# Editing a minibinder against a phage head closure protein

The binder covers a patch of a phage head closure protein from Bacillota, where a short helix lies among strands and loops. The surface mixes aromatic rings, from tyrosine and phenylalanine, with charged side chains, most of them basic.

Target sequence: MRKDKELVLIKQEYKFDELKNQIPYGEPRRKPVLCSESSVSRNEFYSAGNKGFKPEKVFSIYSFEYDNEALVEFEGQTYSVIRSYVTSYKDIELTCERNIGQ

The binder is a helical miniprotein of 90 residues.

Starting sequence: QNEEEEIIKLLEILLSLVQEISKMIEKKEITKKEFIAALKLIVILGAEIYKRIKKRGGDDGNSEEAEEFRQMMIAIFRRLVLKWEEAQAQ

Modelled complex:
């Protein structure tokens, strides 16, 4: 399926202070990538949601774009990545839960 | 063995190369000249893969697979150039 939409991958960088604690470093890195988007099917919802997750969106992006980001932004909404799954040598699917403060 | 298997092997080599270049950029272990040479290698490999995809797709060379590959190549170059620029700004 053609990737014709934008997904922003978001990753907080960290560094170690003098006490070797991990603290945030700078603003979160934002990486816009091409994606295709779909809604979670009813079957995927029941498979994942039993553990307190409510998956809402699946994004397919090029595998070389993904660097284990835990947050994404799509059309102004922030989502948490609950699962990633390599679907081919070039594609990875991100199953995401809407992160609306709930 | 067949044309499809060879194309997949070349795609895996391409994506492995992209990953290695990305790591070298992040570690600042690559010079500008080396980066440009790496981009040229990616162009050569991409052209070979594109040619093979078009050959497999028949006589028109307009296959959907060829267009999808071209779009992926554009995304690869954009990502590498932006990553290079980000590393230079730090």
């Amino acid at each position: 399926m053609r990737k014709d939409k934008e997904l922003v991958l978001i990753k907080q960088e960290y560094k170690f202070d003098e006490l070797k604690n991990q603290i945030p470093y700078g603003e979160p890195r934002r990486k816009p990538v091409l994606c295709s988007e779909s809604s979670v099917s009813r079957n995927e919802f029941y498979s994942a949601g039993n553990k307190g997750f409510k998956p809402e969106k699946v994004f397919s992006i090029y595998s070389f774009e993904y660097d284990n980001e835990a947050l994404v932004e799509f059309e102004g909404q922030t989502y948490s990545v609950i699962r990633s799954y390599v679907t081919s040598y070039k594609d990875i699917e991100l199953t995401c839960e809407r992160n609306i403060g709930q | 063995q067949n044309e499809e298997e060879e194309i997949i092997k070349l795609l895996e080599i391409l994506l492995s190369l992209v990953q290695e270049i990305s790591k070298m950029i992040e570690k600042k272990e690559i010079t500008k000249k080396e980066f440009i040479a790496a981009l040229k290698l990616i162009v050569i490999l991409g052209a070979e893969i594109y040619k093979r995809i078009k050959k497999r797709g028949g006589d028109d060379g307009n296959s959907e697979e060829a267009e999808e590959f071209r779009q992926m190549m554009i995304a690869i170059f954009r990502r590498l150039v932006l990553k290079w620029e980000e590393a230079q700004a730090q």

At the start, Leu11 and Leu15 in binder helix 1 rest against target Tyr89, and Leu15 also reaches target Phe64 and Lys90. From binder helix 3, Met72, Ala75 and Ile76 together cover target Tyr62 and Phe64, while Arg79 forms a salt bridge with target Glu65.

All structures and binding effects described here are computed, not measured. Each mutant is made from the working design, the best binder so far, and compared with it. Edited residues always belong to the binder.

## Ala75 to Val

Changing Ala75 to Val is predicted to diminish binding sharply. The alanine in helix 3 sits against target Tyr62 and Phe64, and with valine the binder has no reliable placement. The space beside these rings is probably too tight for a branched side chain. Ala75 stays.

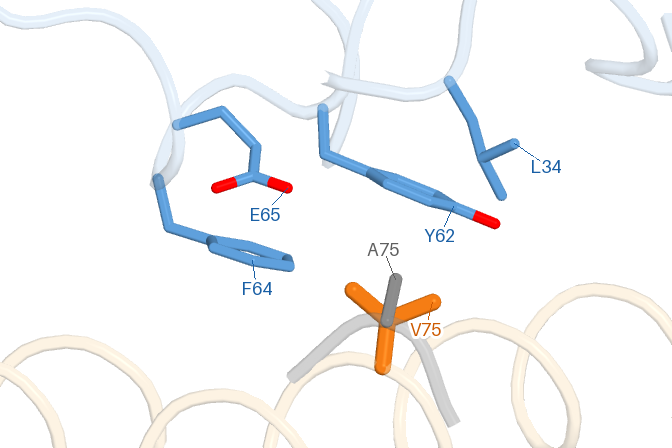
Ala75 to Val, with the old side chain in gray, the new one in orange, and target Leu34, Tyr62, Phe64 and Glu65 in blue. Here and below, any dashes link polar atoms that lie close in one sampled model; the text follows the consensus of the predictions, so the two can differ.

## Glu68 to Phe

The Glu68 to Phe edit is predicted to diminish binding greatly. This helix 3 glutamate only grazes target Met1 and Tyr62, yet the mutant cannot be positioned with confidence. A bulky ring may not fit here, or the lost charge may matter near so basic a surface. The edit is dropped.

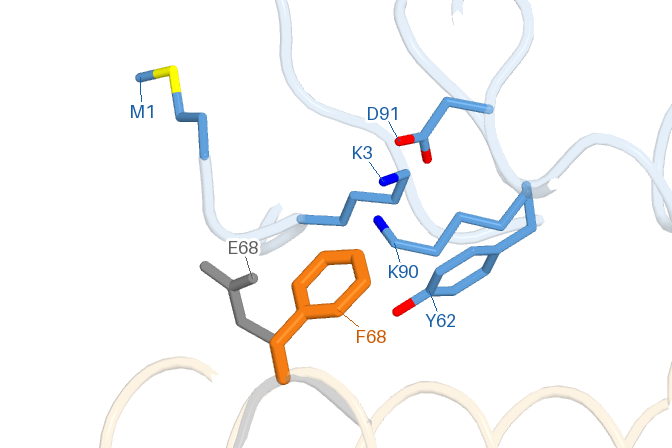
Glu68 to Phe, laid onto the earlier design's pose, with target Met1, Lys3, Tyr62, Lys90 and Asp91.

## Ala75 to Ser and Arg79 to Gly

Together, Ala75 to Ser and Arg79 to Gly are predicted to diminish binding severely. No dependable bound arrangement emerges. Serine brings a hydroxyl to a position that faced target rings, while glycine removes the side chain that met target Phe64 and Glu65 and tends to loosen helices. Either could be responsible, and neither is kept.

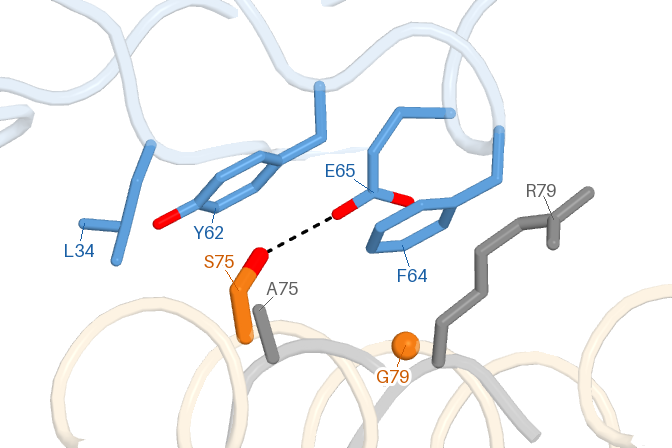
Ala75 to Ser and Arg79 to Gly, beside target Leu34, Tyr62, Phe64 and Glu65.

## Leu15 to Ile and Met72 to Leu

Pairing Leu15 to Ile with Met72 to Leu is predicted to boost binding. Ile15 keeps the leucine's contacts with target Phe64, Tyr89 and Lys90. Leu72 touches target Tyr62 and Lys90, as methionine did, and adds Phe64.

Elsewhere, binder Val18 now reaches target Phe64, binder Gln71 hydrogen-bonds to the backbone of target Lys3, and the positive charge of binder Arg79 no longer lies close to that of target Lys31. Fuller burial of the Phe64 ring may explain the gain, though neither edit can be credited alone. Both enter the working design.

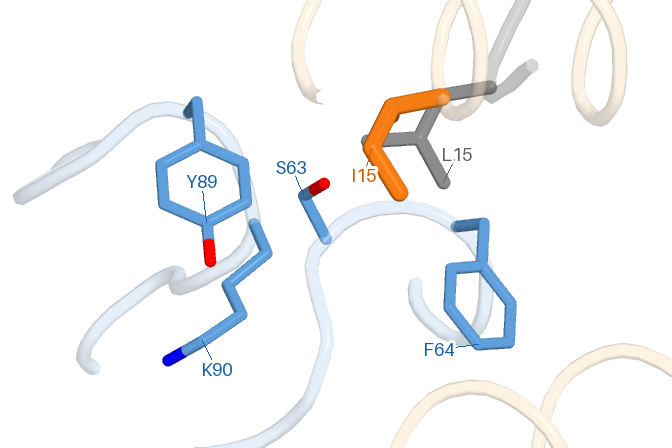
Leu15 to Ile, with target Ser63, Phe64, Tyr89 and Lys90.

## Glu12 to Ser and Arg79 to Tyr

Glu12 to Ser, combined with Arg79 to Tyr, is predicted to diminish binding by a wide margin. In helix 1, the short serine nearly loses the glutamate's contact with target Tyr89. In the working design, Arg79 lies against target Lys31 and Phe64, pairs with Glu65 and hydrogen-bonds to the backbone of Pro32. Tyrosine retains only Phe64, and binder Val18 leaves that ring. With losses on both helices, the cause cannot be narrowed to one edit. The mutant is set aside.

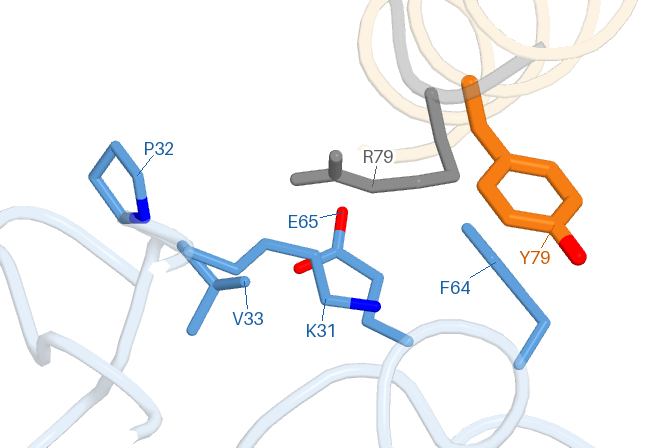
Arg79 to Tyr, with target Lys31, Pro32, Val33, Phe64 and Glu65.

## Leu11 to Ala, Ile15 to Tyr and Arg79 to Tyr

In this mutant, Leu11 to Ala, Ile15 to Tyr and Arg79 to Tyr are predicted to diminish binding strongly. Ala11 still touches target Tyr89, and Tyr15 keeps the isoleucine's partners while adding a hydrogen bond to the backbone of target Lys90. However, Tyr79 again lacks the arginine's polar contacts, binder Val18 loses target Phe64, and binder Gln71 loses its packing against target Lys3 and its hydrogen bond to Tyr62. The new rings may shift the binder enough to outweigh the added bond. None of the edits is retained.

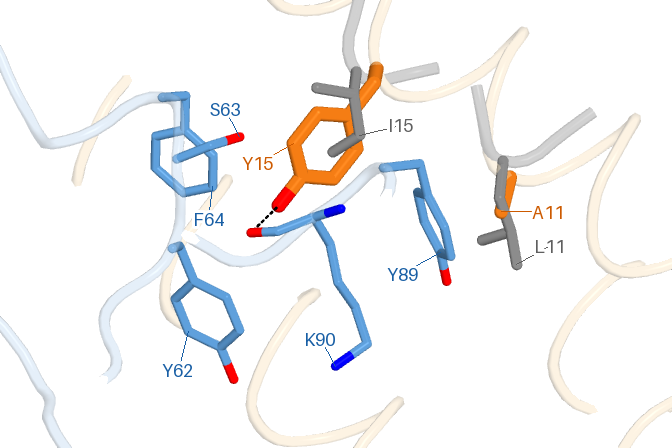
Ile15 to Tyr and Leu11 to Ala, near target Tyr62, Phe64, Tyr89 and Lys90.

## Leu11 to Gln, Gln71 to Asp and Arg79 to Phe

The combination of Leu11 to Gln, Gln71 to Asp and Arg79 to Phe is predicted to boost binding. Gln11 lies against target Tyr89, as leucine did, and also hydrogen-bonds to it. Asp71, in helix 3, trades contacts with target Lys3, Leu34 and Tyr62 for a salt bridge with target Arg2. Of the arginine's partners, Phe79 keeps only target Phe64.

The salt bridge to target Glu65 is therefore dispensable in this setting. Phenylalanine may suit the site better than tyrosine, but the accompanying edits differ and could equally explain the contrast. All three edits are carried forward.

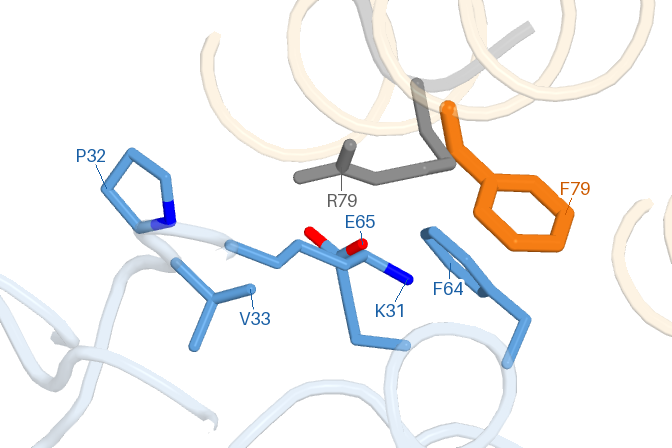
Arg79 to Phe, with target Lys31, Pro32, Val33, Phe64 and Glu65.

## Gln11 to His

On its own, Gln11 to His is predicted to diminish binding steeply. Histidine still meets target Tyr89, but the hydrogen bond disappears. This suggests that the flexible glutamine places a polar group where a rigid imidazole cannot. The working design keeps Gln11.

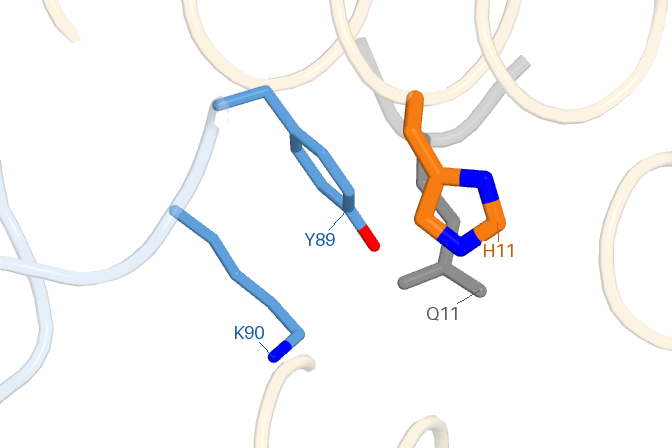
Gln11 to His, beside target Tyr89 and Lys90.

## Glu68 to Ala

Trimming Glu68 to Ala is predicted to diminish binding greatly. The glutamate now rests against target Arg2, and without it the binder's position becomes uncertain. Since both a small and a large nonpolar replacement fare badly, bulk alone is an unlikely explanation, and the negative charge may be what counts. Glu68 remains.

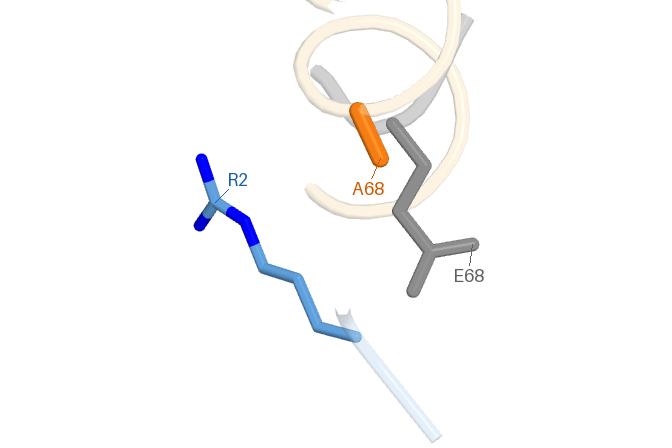
Glu68 to Ala, laid onto the earlier design's pose, with target Arg2.

## Glu67 to Met

Predicted binding is essentially unchanged by Glu67 to Met. The helix 3 glutamate forms a salt bridge with target Arg2, which methionine only brushes. Binder Glu68 and Asp71 may already supply enough negative charge around that arginine. The edit is not adopted.

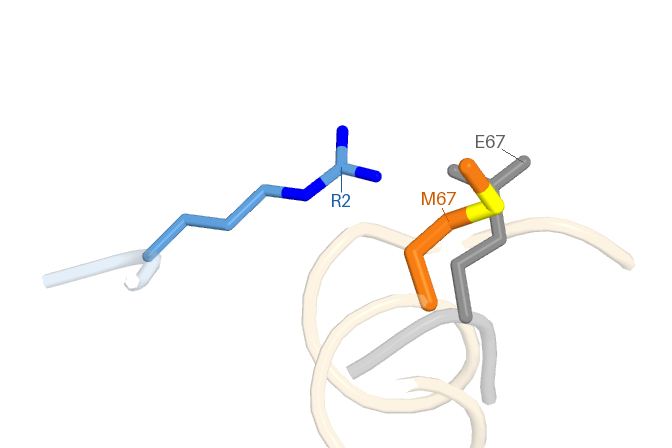
Glu67 to Met, beside target Arg2.

## Asp71 to Glu, Arg78 to Trp and Phe79 to Ile

Three helix 3 edits, Asp71 to Glu, Arg78 to Trp and Phe79 to Ile, are together predicted to diminish binding. Glu71 preserves the salt bridge with target Arg2, and Ile79 keeps target Phe64 while adding Glu65. Trp78 gives up the arginine's hydrogen bond to the backbone of target Pro32 and finds no lasting partner.

Other contacts rearrange. Binder Leu72 moves from target Phe64 to Tyr89 and Lys90, binder Gln19 reaches Phe64, and binder Glu12 and Glu68 lose target Tyr89 and Arg2, respectively. The binder appears to sit less favorably overall, and the edits are discarded.

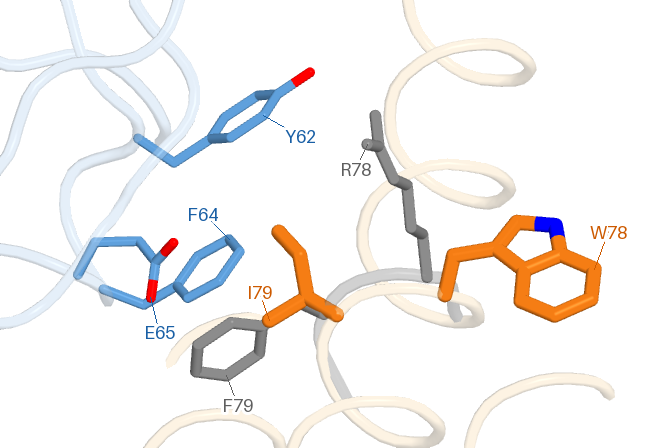
Phe79 to Ile and Arg78 to Trp, with the old binder laid onto the new pose beside target Tyr62, Phe64 and Glu65.

## Gln19 to Phe

Changing Gln19 to Phe is predicted to boost binding. The helix 1 glutamine hardly reaches target Ser63, whereas phenylalanine lies against both Ser63 and Phe64. The gain belongs to this edit alone and probably comes from burying more nonpolar surface around the target ring. Phe19 joins the working design.

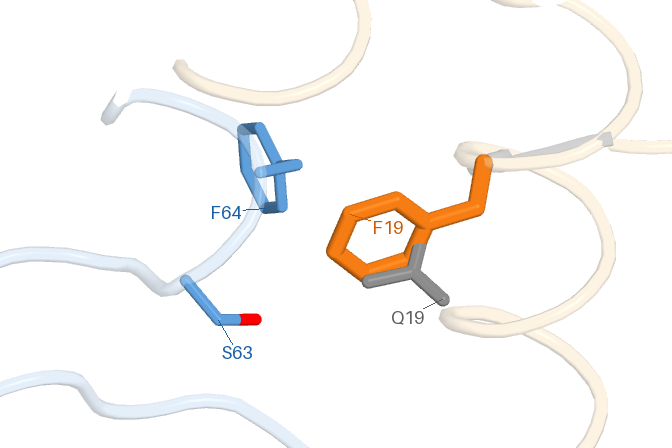
Gln19 to Phe, with target Ser63 and Phe64.

## Glu12 to Asn

Glu12 to Asn is predicted to leave binding about the same. Asparagine loses most of the contact with target Tyr89, but binder Leu72 gains target Tyr89 and Lys90, and binder Glu68 hydrogen-bonds to the backbone of target Met1. These changes may offset one another. Glu12 stays.

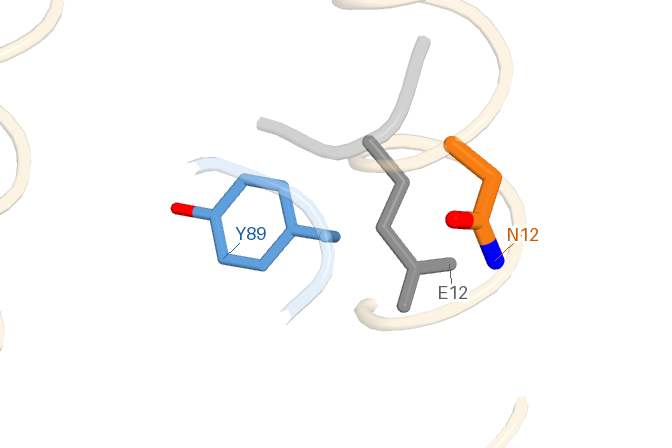
Glu12 to Asn, beside target Tyr89.

## Arg70 to Asn

With Arg70 to Asn, predicted binding holds steady. The helix 3 arginine places a positive charge near target Arg2, while asparagine makes no persistent contact. Any repulsion was perhaps already softened by water and the neighboring acidic residues. The working design is unchanged.

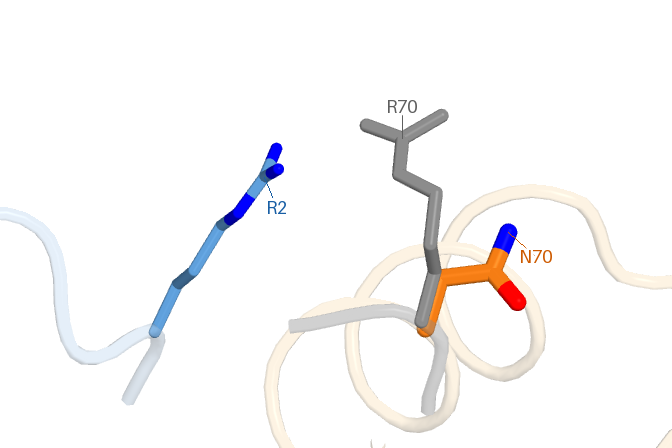
Arg70 to Asn, near target Arg2.

## Ala37 to Glu, Val43 to Gly and Asp60 to Thr

Ala37 to Glu, Val43 to Gly and Asp60 to Thr are jointly predicted to have little effect on binding. The first two lie in helix 2 and the third in a loop. None engages the target consistently before or after editing, which probably explains the tolerance. They are not carried forward.

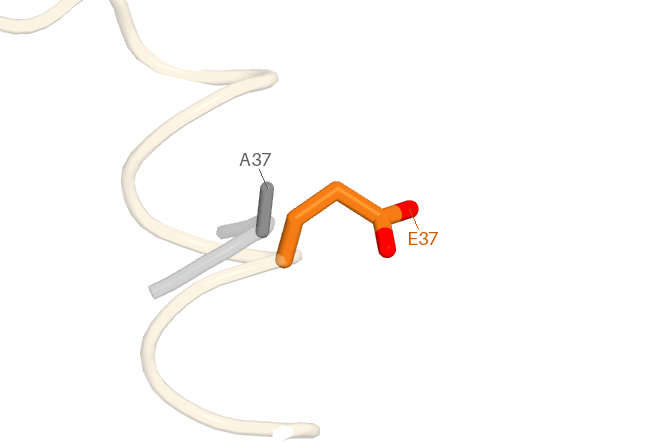
Ala37 to Glu, with no target residue close enough to be drawn.

## Leu72 to Val and Ile76 to Leu

Made together, Leu72 to Val and Ile76 to Leu are predicted to diminish binding. The shorter Val72 keeps target Tyr62 but exchanges Phe64 for Lys90, while Leu76 still touches Phe64. On helix 1, binder Glu12, Ile15 and Phe19 lose target Tyr89, Lys90 and Ser63, respectively. Even conservative edits on one helix seem able to unsettle the other. Neither is kept.

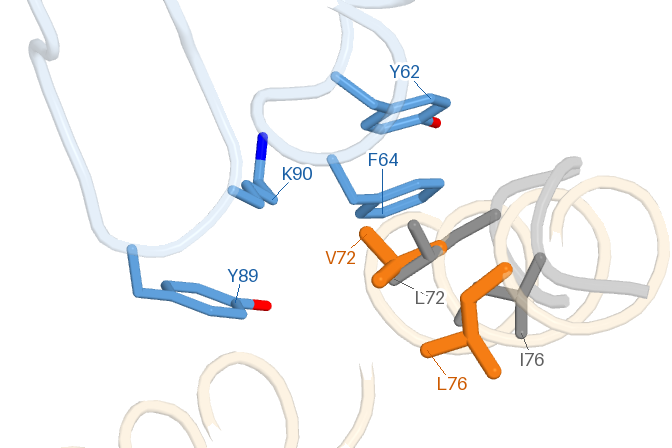
Leu72 to Val and Ile76 to Leu, with target Tyr62, Phe64, Tyr89 and Lys90.

## Ile15 to Val, Glu67 to Asp and Phe79 to Leu

Shortening Ile15 to Val, Glu67 to Asp and Phe79 to Leu is predicted to diminish binding. Val15 retains target Tyr89 but falls short of Phe64 and Lys90, although binder Leu72 picks up the latter. Asp67 loses the salt bridge with target Arg2, and binder Glu68 also parts from it. Leu79 remains against target Phe64. Because methionine at position 67 was tolerated, lost packing seems a likelier cause than the lost salt bridge, but no edit is isolated. The working design stands.

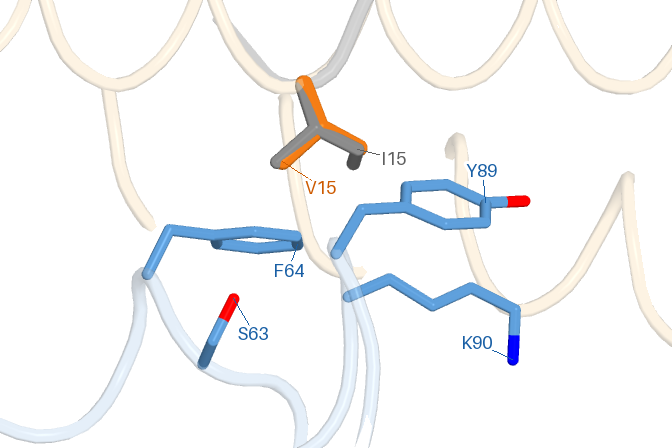
Ile15 to Val, with target Ser63, Phe64, Tyr89 and Lys90.

## The resulting design

The best design overall is the one produced by Gln19 to Phe. It also carries Leu11 to Gln, Leu15 to Ile, Gln71 to Asp, Met72 to Leu and Arg79 to Phe. Together these edits are predicted to boost binding greatly over the start, and the interface is modelled with confidence.

Final sequence: QNEEEEIIKLQEILISLVFEISKMIEKKEITKKEFIAALKLIVILGAEIYKRIKKRGGDDGNSEEAEEFRDLMIAIFRFLVLKWEEAQAQ

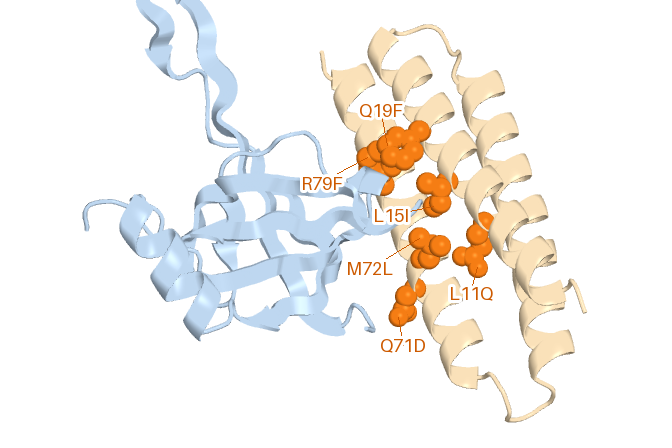
The whole final complex, with the target in pale blue, the binder in pale orange and the side chains that differ from the start as orange spheres.

## What this target wants from a binder

The predictions favor a close-fitting nonpolar cradle around target Phe64, built from binder Ile15, Val18 and Phe19 on helix 1 and Leu72, Ile76 and Phe79 on helix 3. Beside it, binder Leu72 and the small Ala75 cover target Tyr62.

Around this center, they favor polar partners: a glutamine at binder position 11 that hydrogen-bonds to target Tyr89, and acidic side chains at positions 68 and 71 facing target Arg2, although Asp71 was never tested alone. Binder Leu82 and Glu86 extend the modelled interface to target Lys31 and Arg29, with untested importance. Binder positions 12, 67 and 70 each tolerate at least one replacement.

The predictions argue against valine at binder position 75, histidine at 11 and nonpolar residues at 68. Less certainly, because the edits came in groups, they also disfavor tyrosine at 15 or 79 and side chains at 15 or 72 too short to reach target Phe64.